A protein surface built to hold single-stranded DNA poses a mixed chemical problem: exposed aromatic rings lie among positively charged side chains and polar loops, and a binder has to accommodate them all. The target here is the single-strand DNA-binding protein RPA1 (RFA1), and the binder is an 88-residue helical miniprotein. All structures and binding outcomes described here are computed, not measured.

Target sequence: MTTIDEAKNMRSGINVEGTVERKSEVRNVNTKAGSTVDVADAMLVDNGMEIKITLWAEDANNIQNGDKIKIENGYTNEFKGEVQLGKGKFGKLEKI

Starting binder: MTEEEKRRFRDLRREYREVRGQLLAHLAQDPGDAGLRRGRRMMRERYPELVADVREAESPDAAMYYLDELEALVAALRQIVREYRARQ

Modelled complex:
Amino acid sequence: MTTIDEAKNMRSGINVEGTVERKSEVRNVNTKAGSTVDVADAMLVDNGMEIKITLWAEDANNIQNGDKIKIENGYTNEFKGEVQLGKGKFGKLEKI
Amino acid sequence: MTEEEKRRFRDLRREYREVRGQLLAHLAQDPGDAGLRRGRRMMRERYPELVADVREAESPDAAMYYLDELEALVAALRQIVREYRARQ
Repeated sequence: MTTIDEAKNMRSGINVEGTVERKSEVRNVNTKAGSTVDVADAMLVDNGMEIKITLWAEDANNIQNGDKIKIENGYTNEFKGEVQLGKGKFGKLEKI
Repeated sequence: MTEEEKRRFRDLRREYREVRGQLLAHLAQDPGDAGLRRGRRMMRERYPELVADVREAESPDAAMYYLDELEALVAALRQIVREYRARQ
């Protein structure tokens, strides 16, 4: 397990925990013809540190503000100057 | 795609090539390893599809979705290589 600030300096293999805050409304995205996926944005907060996360598909609907979660094998990317944490289909997100 | 998305896509393709090289080198030395073989299958089956999907994305959200999936693929391949090296 790493801290959120440590995770911001990593690219992959990231294991972090935190509380979900400031979750956006769920929106539906057309990914390609005949396919859609749900998405929401939120913050993962722990010990005064925070990172933006994107919740895709079932996570977008199942995870709510106040939930404590663990992400295993996560990754980061930078978008518009902001470091964001992702799980993707090969990582794992659990309520704890 | 935005300039930021184009840059992310370019960086991810470079990172993919790097981990692919590492994985295939290990696989050449240990062709029966189940983890490395799984990684090769993922590269063969997923990478071309994701690249096409990013290029064909019609909205910022679609591009983000496929770029996130491409990032997850690269992360998974890196993990396969790390786990293999830990077993040696």

Each trial is compared with the reference, the best design up to that point. Target residues are always labelled as such, and all others belong to the binder.

## Trial 1: Tyr65 and Ala75

Against the starting design, Tyr65 to His with Ala75 to Met likely loses heavily on binding. In helix 3, Tyr65 lies against target Thr31, Val37 and Trp56, while Ala75 meets target Tyr75. The variant cannot be placed reliably on the target, so either the smaller, more polar ring or the bulkier methionine could be responsible.

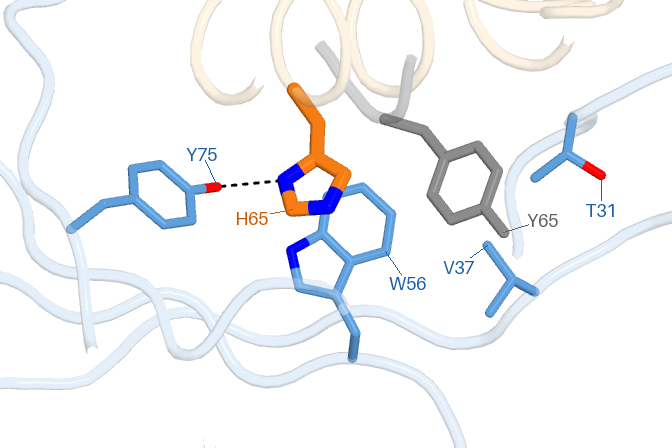
Tyr65 to His near target Thr31, Val37 and Trp56, with the old side chain gray, the new one orange and target residues blue. Only one of the repeated predictions is pictured each time, with dashes for its possible hydrogen bonds; the text counts only contacts that most of the models share.

## Trial 2: Ala75 and Ala76

Ala75 to Leu with Ala76 to Asp produces weaker predicted binding. Both positions keep their partners, target Tyr75 and Phe90 respectively, but Met42 loses target Phe90 and Ala72 loses target Gly88. A carboxylate against an aromatic face is a plausible cost, although the leucine may contribute.

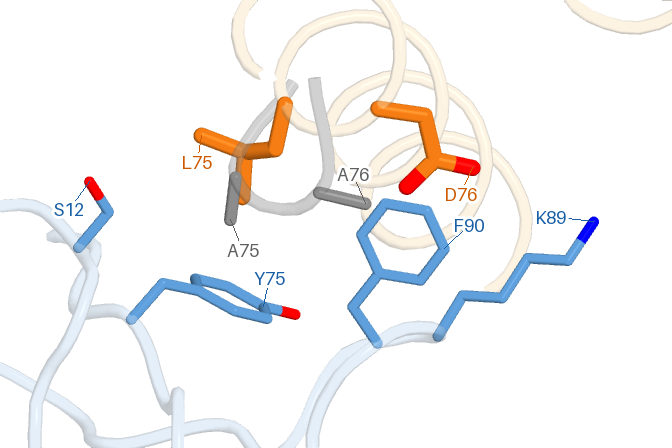
Ala75 to Leu and Ala76 to Asp beside target Tyr75 and Phe90.

## Trial 3: Ala72

The Ala72 to Ser variant is predicted to bind tighter than the reference. Alanine at this helix 3 position simply rests against target Tyr75 and Gly88. Serine stays small but adds hydrogen bonds to the backbone of target Lys89 and Phe90, which probably explains the gain. Arg78 also picks up a hydrogen bond to target Ser12. Ser72 is carried forward.

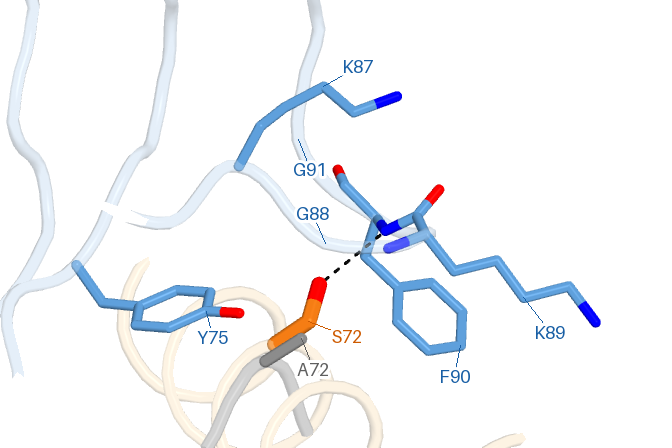
Ala72 to Ser beside target Tyr75 and the target loop from Lys87 to Gly91.

## Trial 4: Leu12

For Leu12 to Val, the computed effect on binding is unfavorable. This helix 1 leucine only grazes target Arg11, and valine makes no lasting contact. Elsewhere, contacts rearrange: some form, but Arg8 loses target Asn77, and Glu71 loses target Arg11 and Tyr75. Leucine may help position its neighbors, a job for which the shorter, less helix-friendly valine is poorly suited.

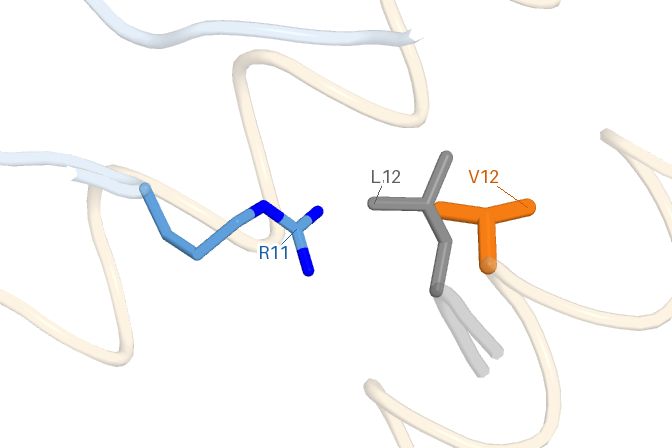
Leu12 to Val near target Arg11.

## Trial 5: Met64

Changing Met64 to Glu would probably compromise binding severely. The methionine, in helix 3, covers target Trp56, and with glutamate no dependable binding arrangement emerges. The likely reason is that a flexible nonpolar chain suits the indole ring, whereas a charged group must shed water to sit there.

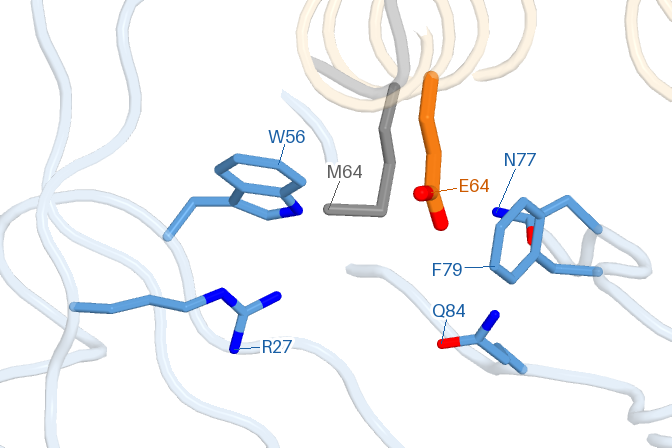
Met64 to Glu among target Arg27, Trp56 and Phe79.

## Trial 6: Glu71

Glu71 to Asn likely wins on binding against the reference. Glutamate in helix 3 forms a salt bridge with target Arg11 and touches target Tyr75, and asparagine keeps only the ring contact. The contacts do not explain the gain, but the result cautions against assuming that every salt bridge is worth keeping. Asn71 joins Ser72 in the reference.

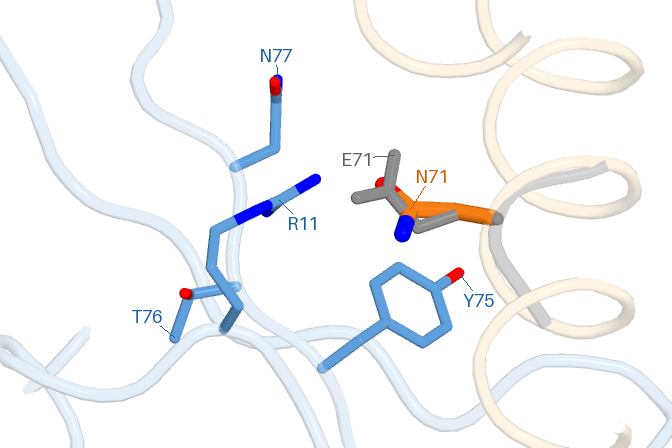
Glu71 to Asn near target Arg11 and Tyr75.

## Trial 7: Leu12 and Tyr66

Leu12 to Lys with Tyr66 to Ala produces much weaker modelled binding. Alanine removes the helix 3 ring that leans on target Thr31, and lysine finds no steady partner. Arg8 also lets go of target Asn77, and Glu15 loses its salt bridge to target Arg11. Lost packing and a disturbed helix 1 may both matter.

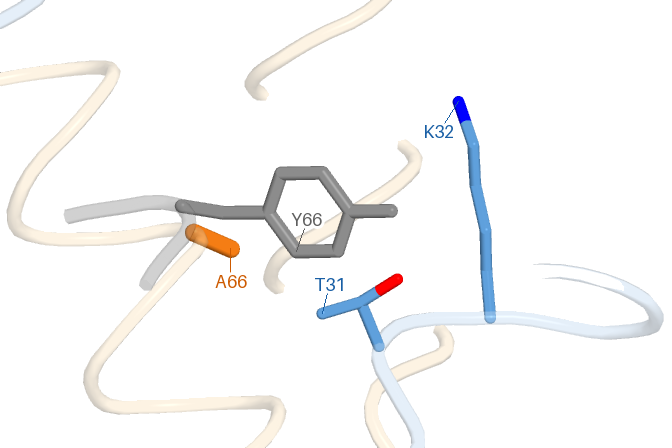
Tyr66 to Ala beside target Thr31 and Lys32.

## Trial 8: Arg46 and Gln79

With Arg46 to Phe and Gln79 to Leu, the variant is expected to bind tighter than the reference. Arg46, in helix 2, holds a positive charge close to target Lys89, whereas phenylalanine nestles against both that lysine and target Phe90. Leu79, like the glutamine, touches target Asn73, and Ser72 gains a hydrogen bond to the backbone of target Lys87. Trading repulsion for nonpolar contact is an attractive explanation, but neither substitution is tested alone. Both are carried forward.

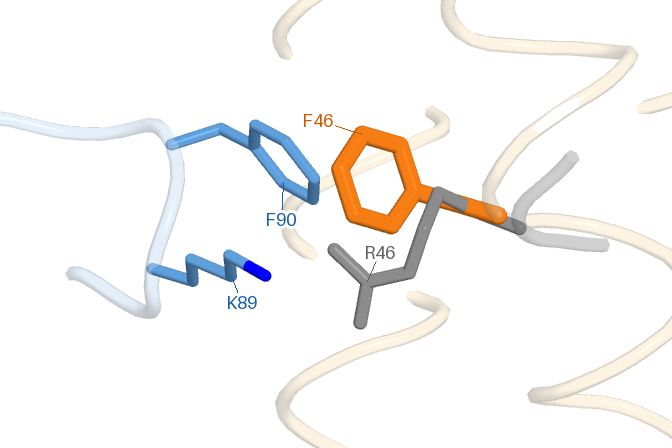
Arg46 to Phe beside target Lys89 and Phe90.

## Trial 9: Phe46

The prediction for Phe46 to Tyr is roughly neutral. Either ring lies against target Lys89 and Phe90, suggesting that the hydroxyl adds little. The reference keeps phenylalanine.

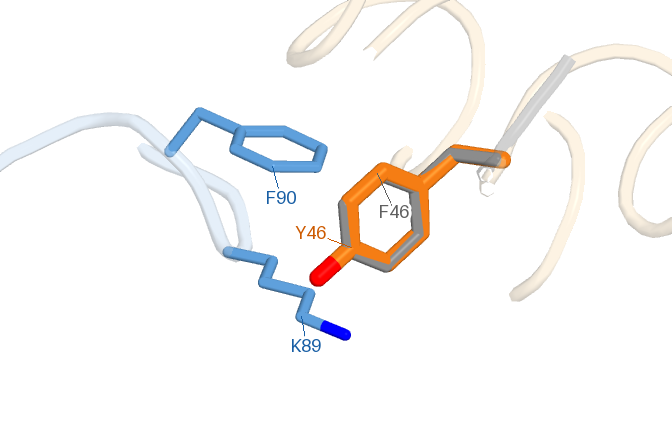
Phe46 to Tyr beside target Lys89 and Phe90.

## Trial 10: Glu69

Changing Glu69 to Lys would probably weaken binding. This helix 3 glutamate lies along target Lys89 and hydrogen-bonds to its backbone, while lysine only skims target Lys89 and Phe90. Losing that bond and adding positive charge beside a basic loop could both hurt.

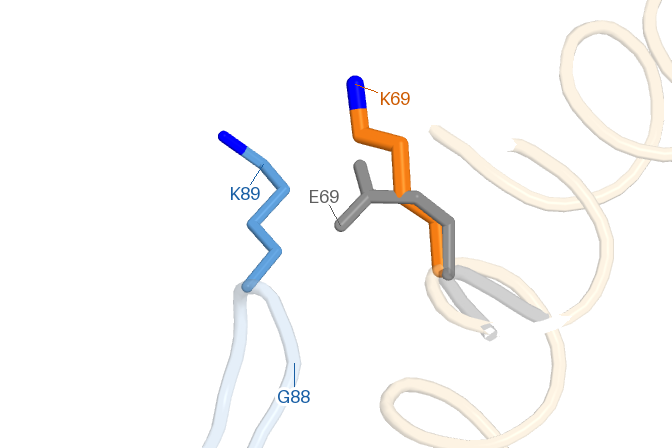
Glu69 to Lys near target Gly88 and Lys89.

## Trial 11: Arg8 and Glu69

Arg8 to Trp with Glu69 to Gln likely ties with the reference on binding. In helix 1, tryptophan preserves the hydrogen bond to target Asn77 and adds contact with target Tyr75 and Phe79. Gln69, however, gives up the bond to target Lys89, and Asp68 loses its bonds to target Trp56 and Tyr75. Gains and losses may cancel, and neither substitution is kept.

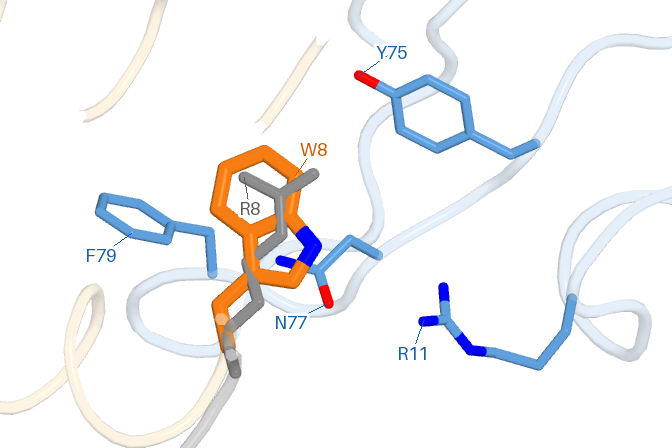
Arg8 to Trp among target Tyr75, Asn77 and Phe79.

## Trial 12: Leu12 and Tyr66

Leu12 to Arg with Tyr66 to Gln produces weaker predicted binding. Arginine brings a like charge near target Arg11, and glutamine replaces ring packing on target Thr31 with a hydrogen bond to its backbone. Either the repulsion or the missing ring could outweigh the new polar contacts.

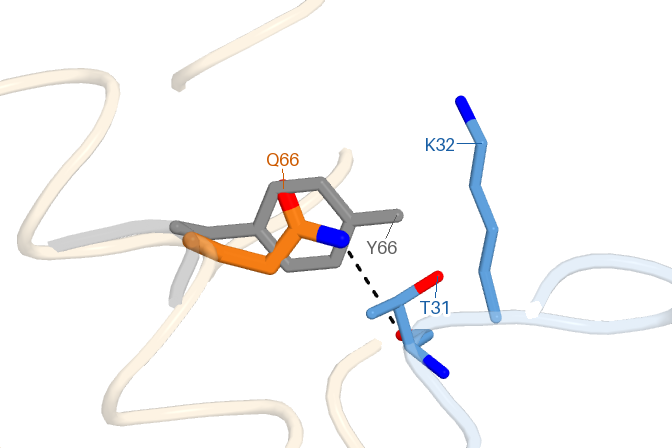
Tyr66 to Gln beside target Thr31 and Lys32.

## Trial 13: Glu15

The Glu15 to Tyr variant and the reference are predicted to bind about equally. The helix 1 salt bridge to target Arg11 gives way to a hydrogen bond and ring contact with the same arginine, apparently an even exchange. Glu15 stays.

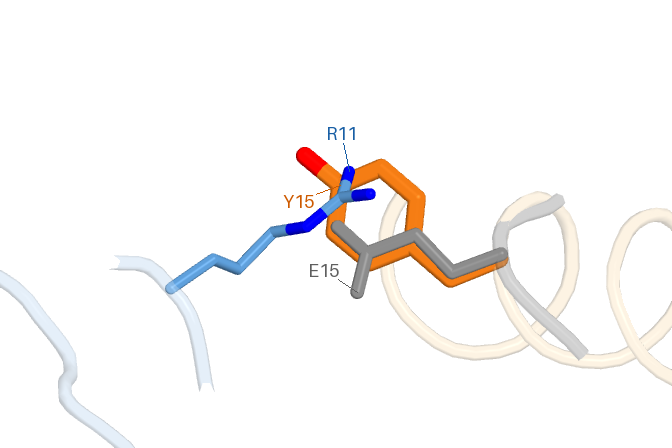
Glu15 to Tyr beside target Arg11.

## Trial 14: Ser72

For Ser72 to Ile, the computed effect on binding is strongly unfavorable. Isoleucine still touches target Tyr75, Gly88 and Phe90, but cannot make serine's hydrogen bonds to the backbone of target Lys87, Lys89 and Phe90. Nearby Asp68, Asn71 and Ala75 also lose contacts, which suggests that bulk compounds the loss of the hydroxyl.

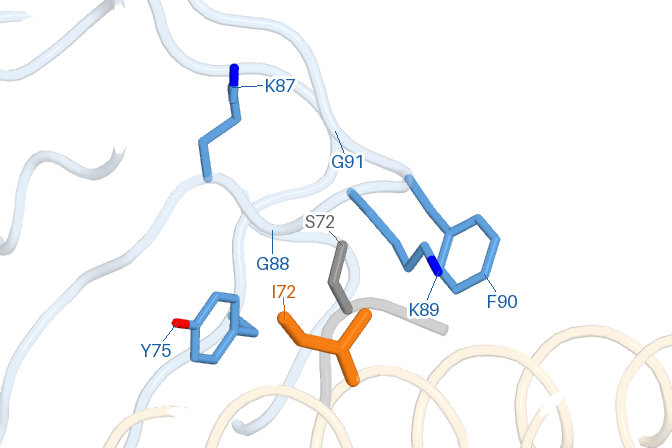
Ser72 to Ile beside target Tyr75 and the target loop from Lys87 to Gly91.

## Trial 15: Leu12 and Ser72

Combining Leu12 to Tyr with Ser72 to Tyr would probably impair binding greatly. The variant has no trustworthy modelled position on the target. Tyrosine is plausibly too large for serine's place against the target loop, though a ring replacing Leu12 near target Arg11 may share the blame.

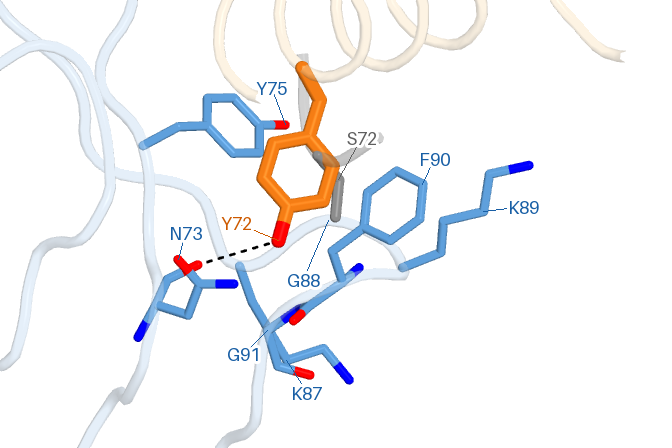
Ser72 to Tyr near target Asn73, Tyr75 and Phe90.

## Trial 16: Glu4

Against the reference, Glu4 to Tyr likely ties on binding. Early in helix 1, glutamate touches target Phe79 and Lys80 and hydrogen-bonds to the latter's backbone. Tyrosine keeps target Phe79 and bonds to target Asn77 instead, seemingly a comparable arrangement. Glu4 is retained.

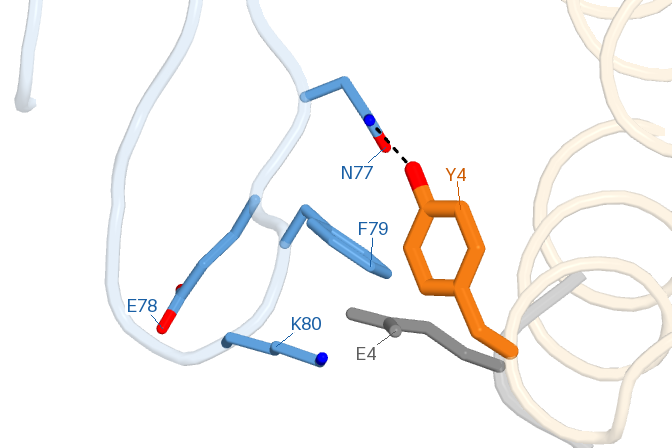
Glu4 to Tyr near target Asn77, Phe79 and Lys80.

## Trial 17: Phe9

Phe9 to Leu leaves predicted binding essentially unaltered. Neither side chain at this helix 1 position engages the target consistently, which fits the result. The reference is unchanged.

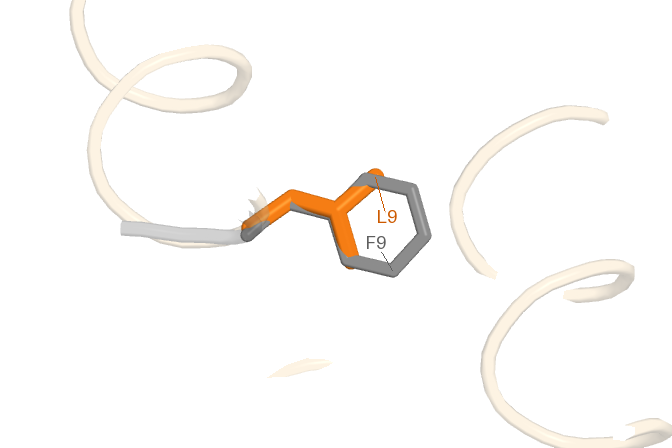
Phe9 to Leu, with no target residue close enough to draw.

## What the target asks of a binder

The best design carries Arg46 to Phe, Glu71 to Asn, Ala72 to Ser and Gln79 to Leu, and is predicted to bind far better than the start.

Final binder: MTEEEKRRFRDLRREYREVRGQLLAHLAQDPGDAGLRRGRRMMREFYPELVADVREAESPDAAMYYLDELNSLVAALRLIVREYRARQ

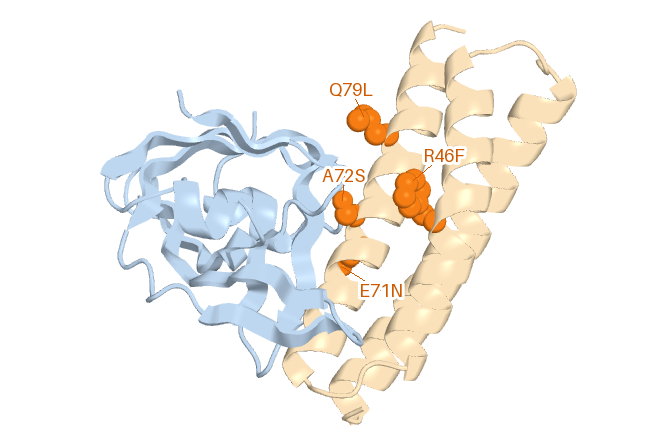
The final complex, with the target pale blue, the binder pale orange and side chains that differ from the start as orange spheres.

Helix 3 carries most of the modelled interface. The predictions favor a small hydrogen-bonding residue at position 72, where serine meets the backbone of target Lys87, Lys89 and Phe90, with glutamate at 69 and asparagine at 71 close by. They also favor nonpolar cover for the target's rings: Met64 on target Trp56 and, judging from paired substitutions, Ala76 and an aromatic residue at 46 on target Phe90. Support for Tyr65 and Tyr66 around target Thr31, and for Ala75 and Leu79, likewise comes only from pairs. Helix 1 accepts the alternatives tried at positions 4, 9 and 15, but every variant that replaces Leu12 fares worse.

The predictions argue against bulk at position 72, acidic groups against the target's aromatic faces, and positive charge beside target Lys89 or, less certainly, target Arg11.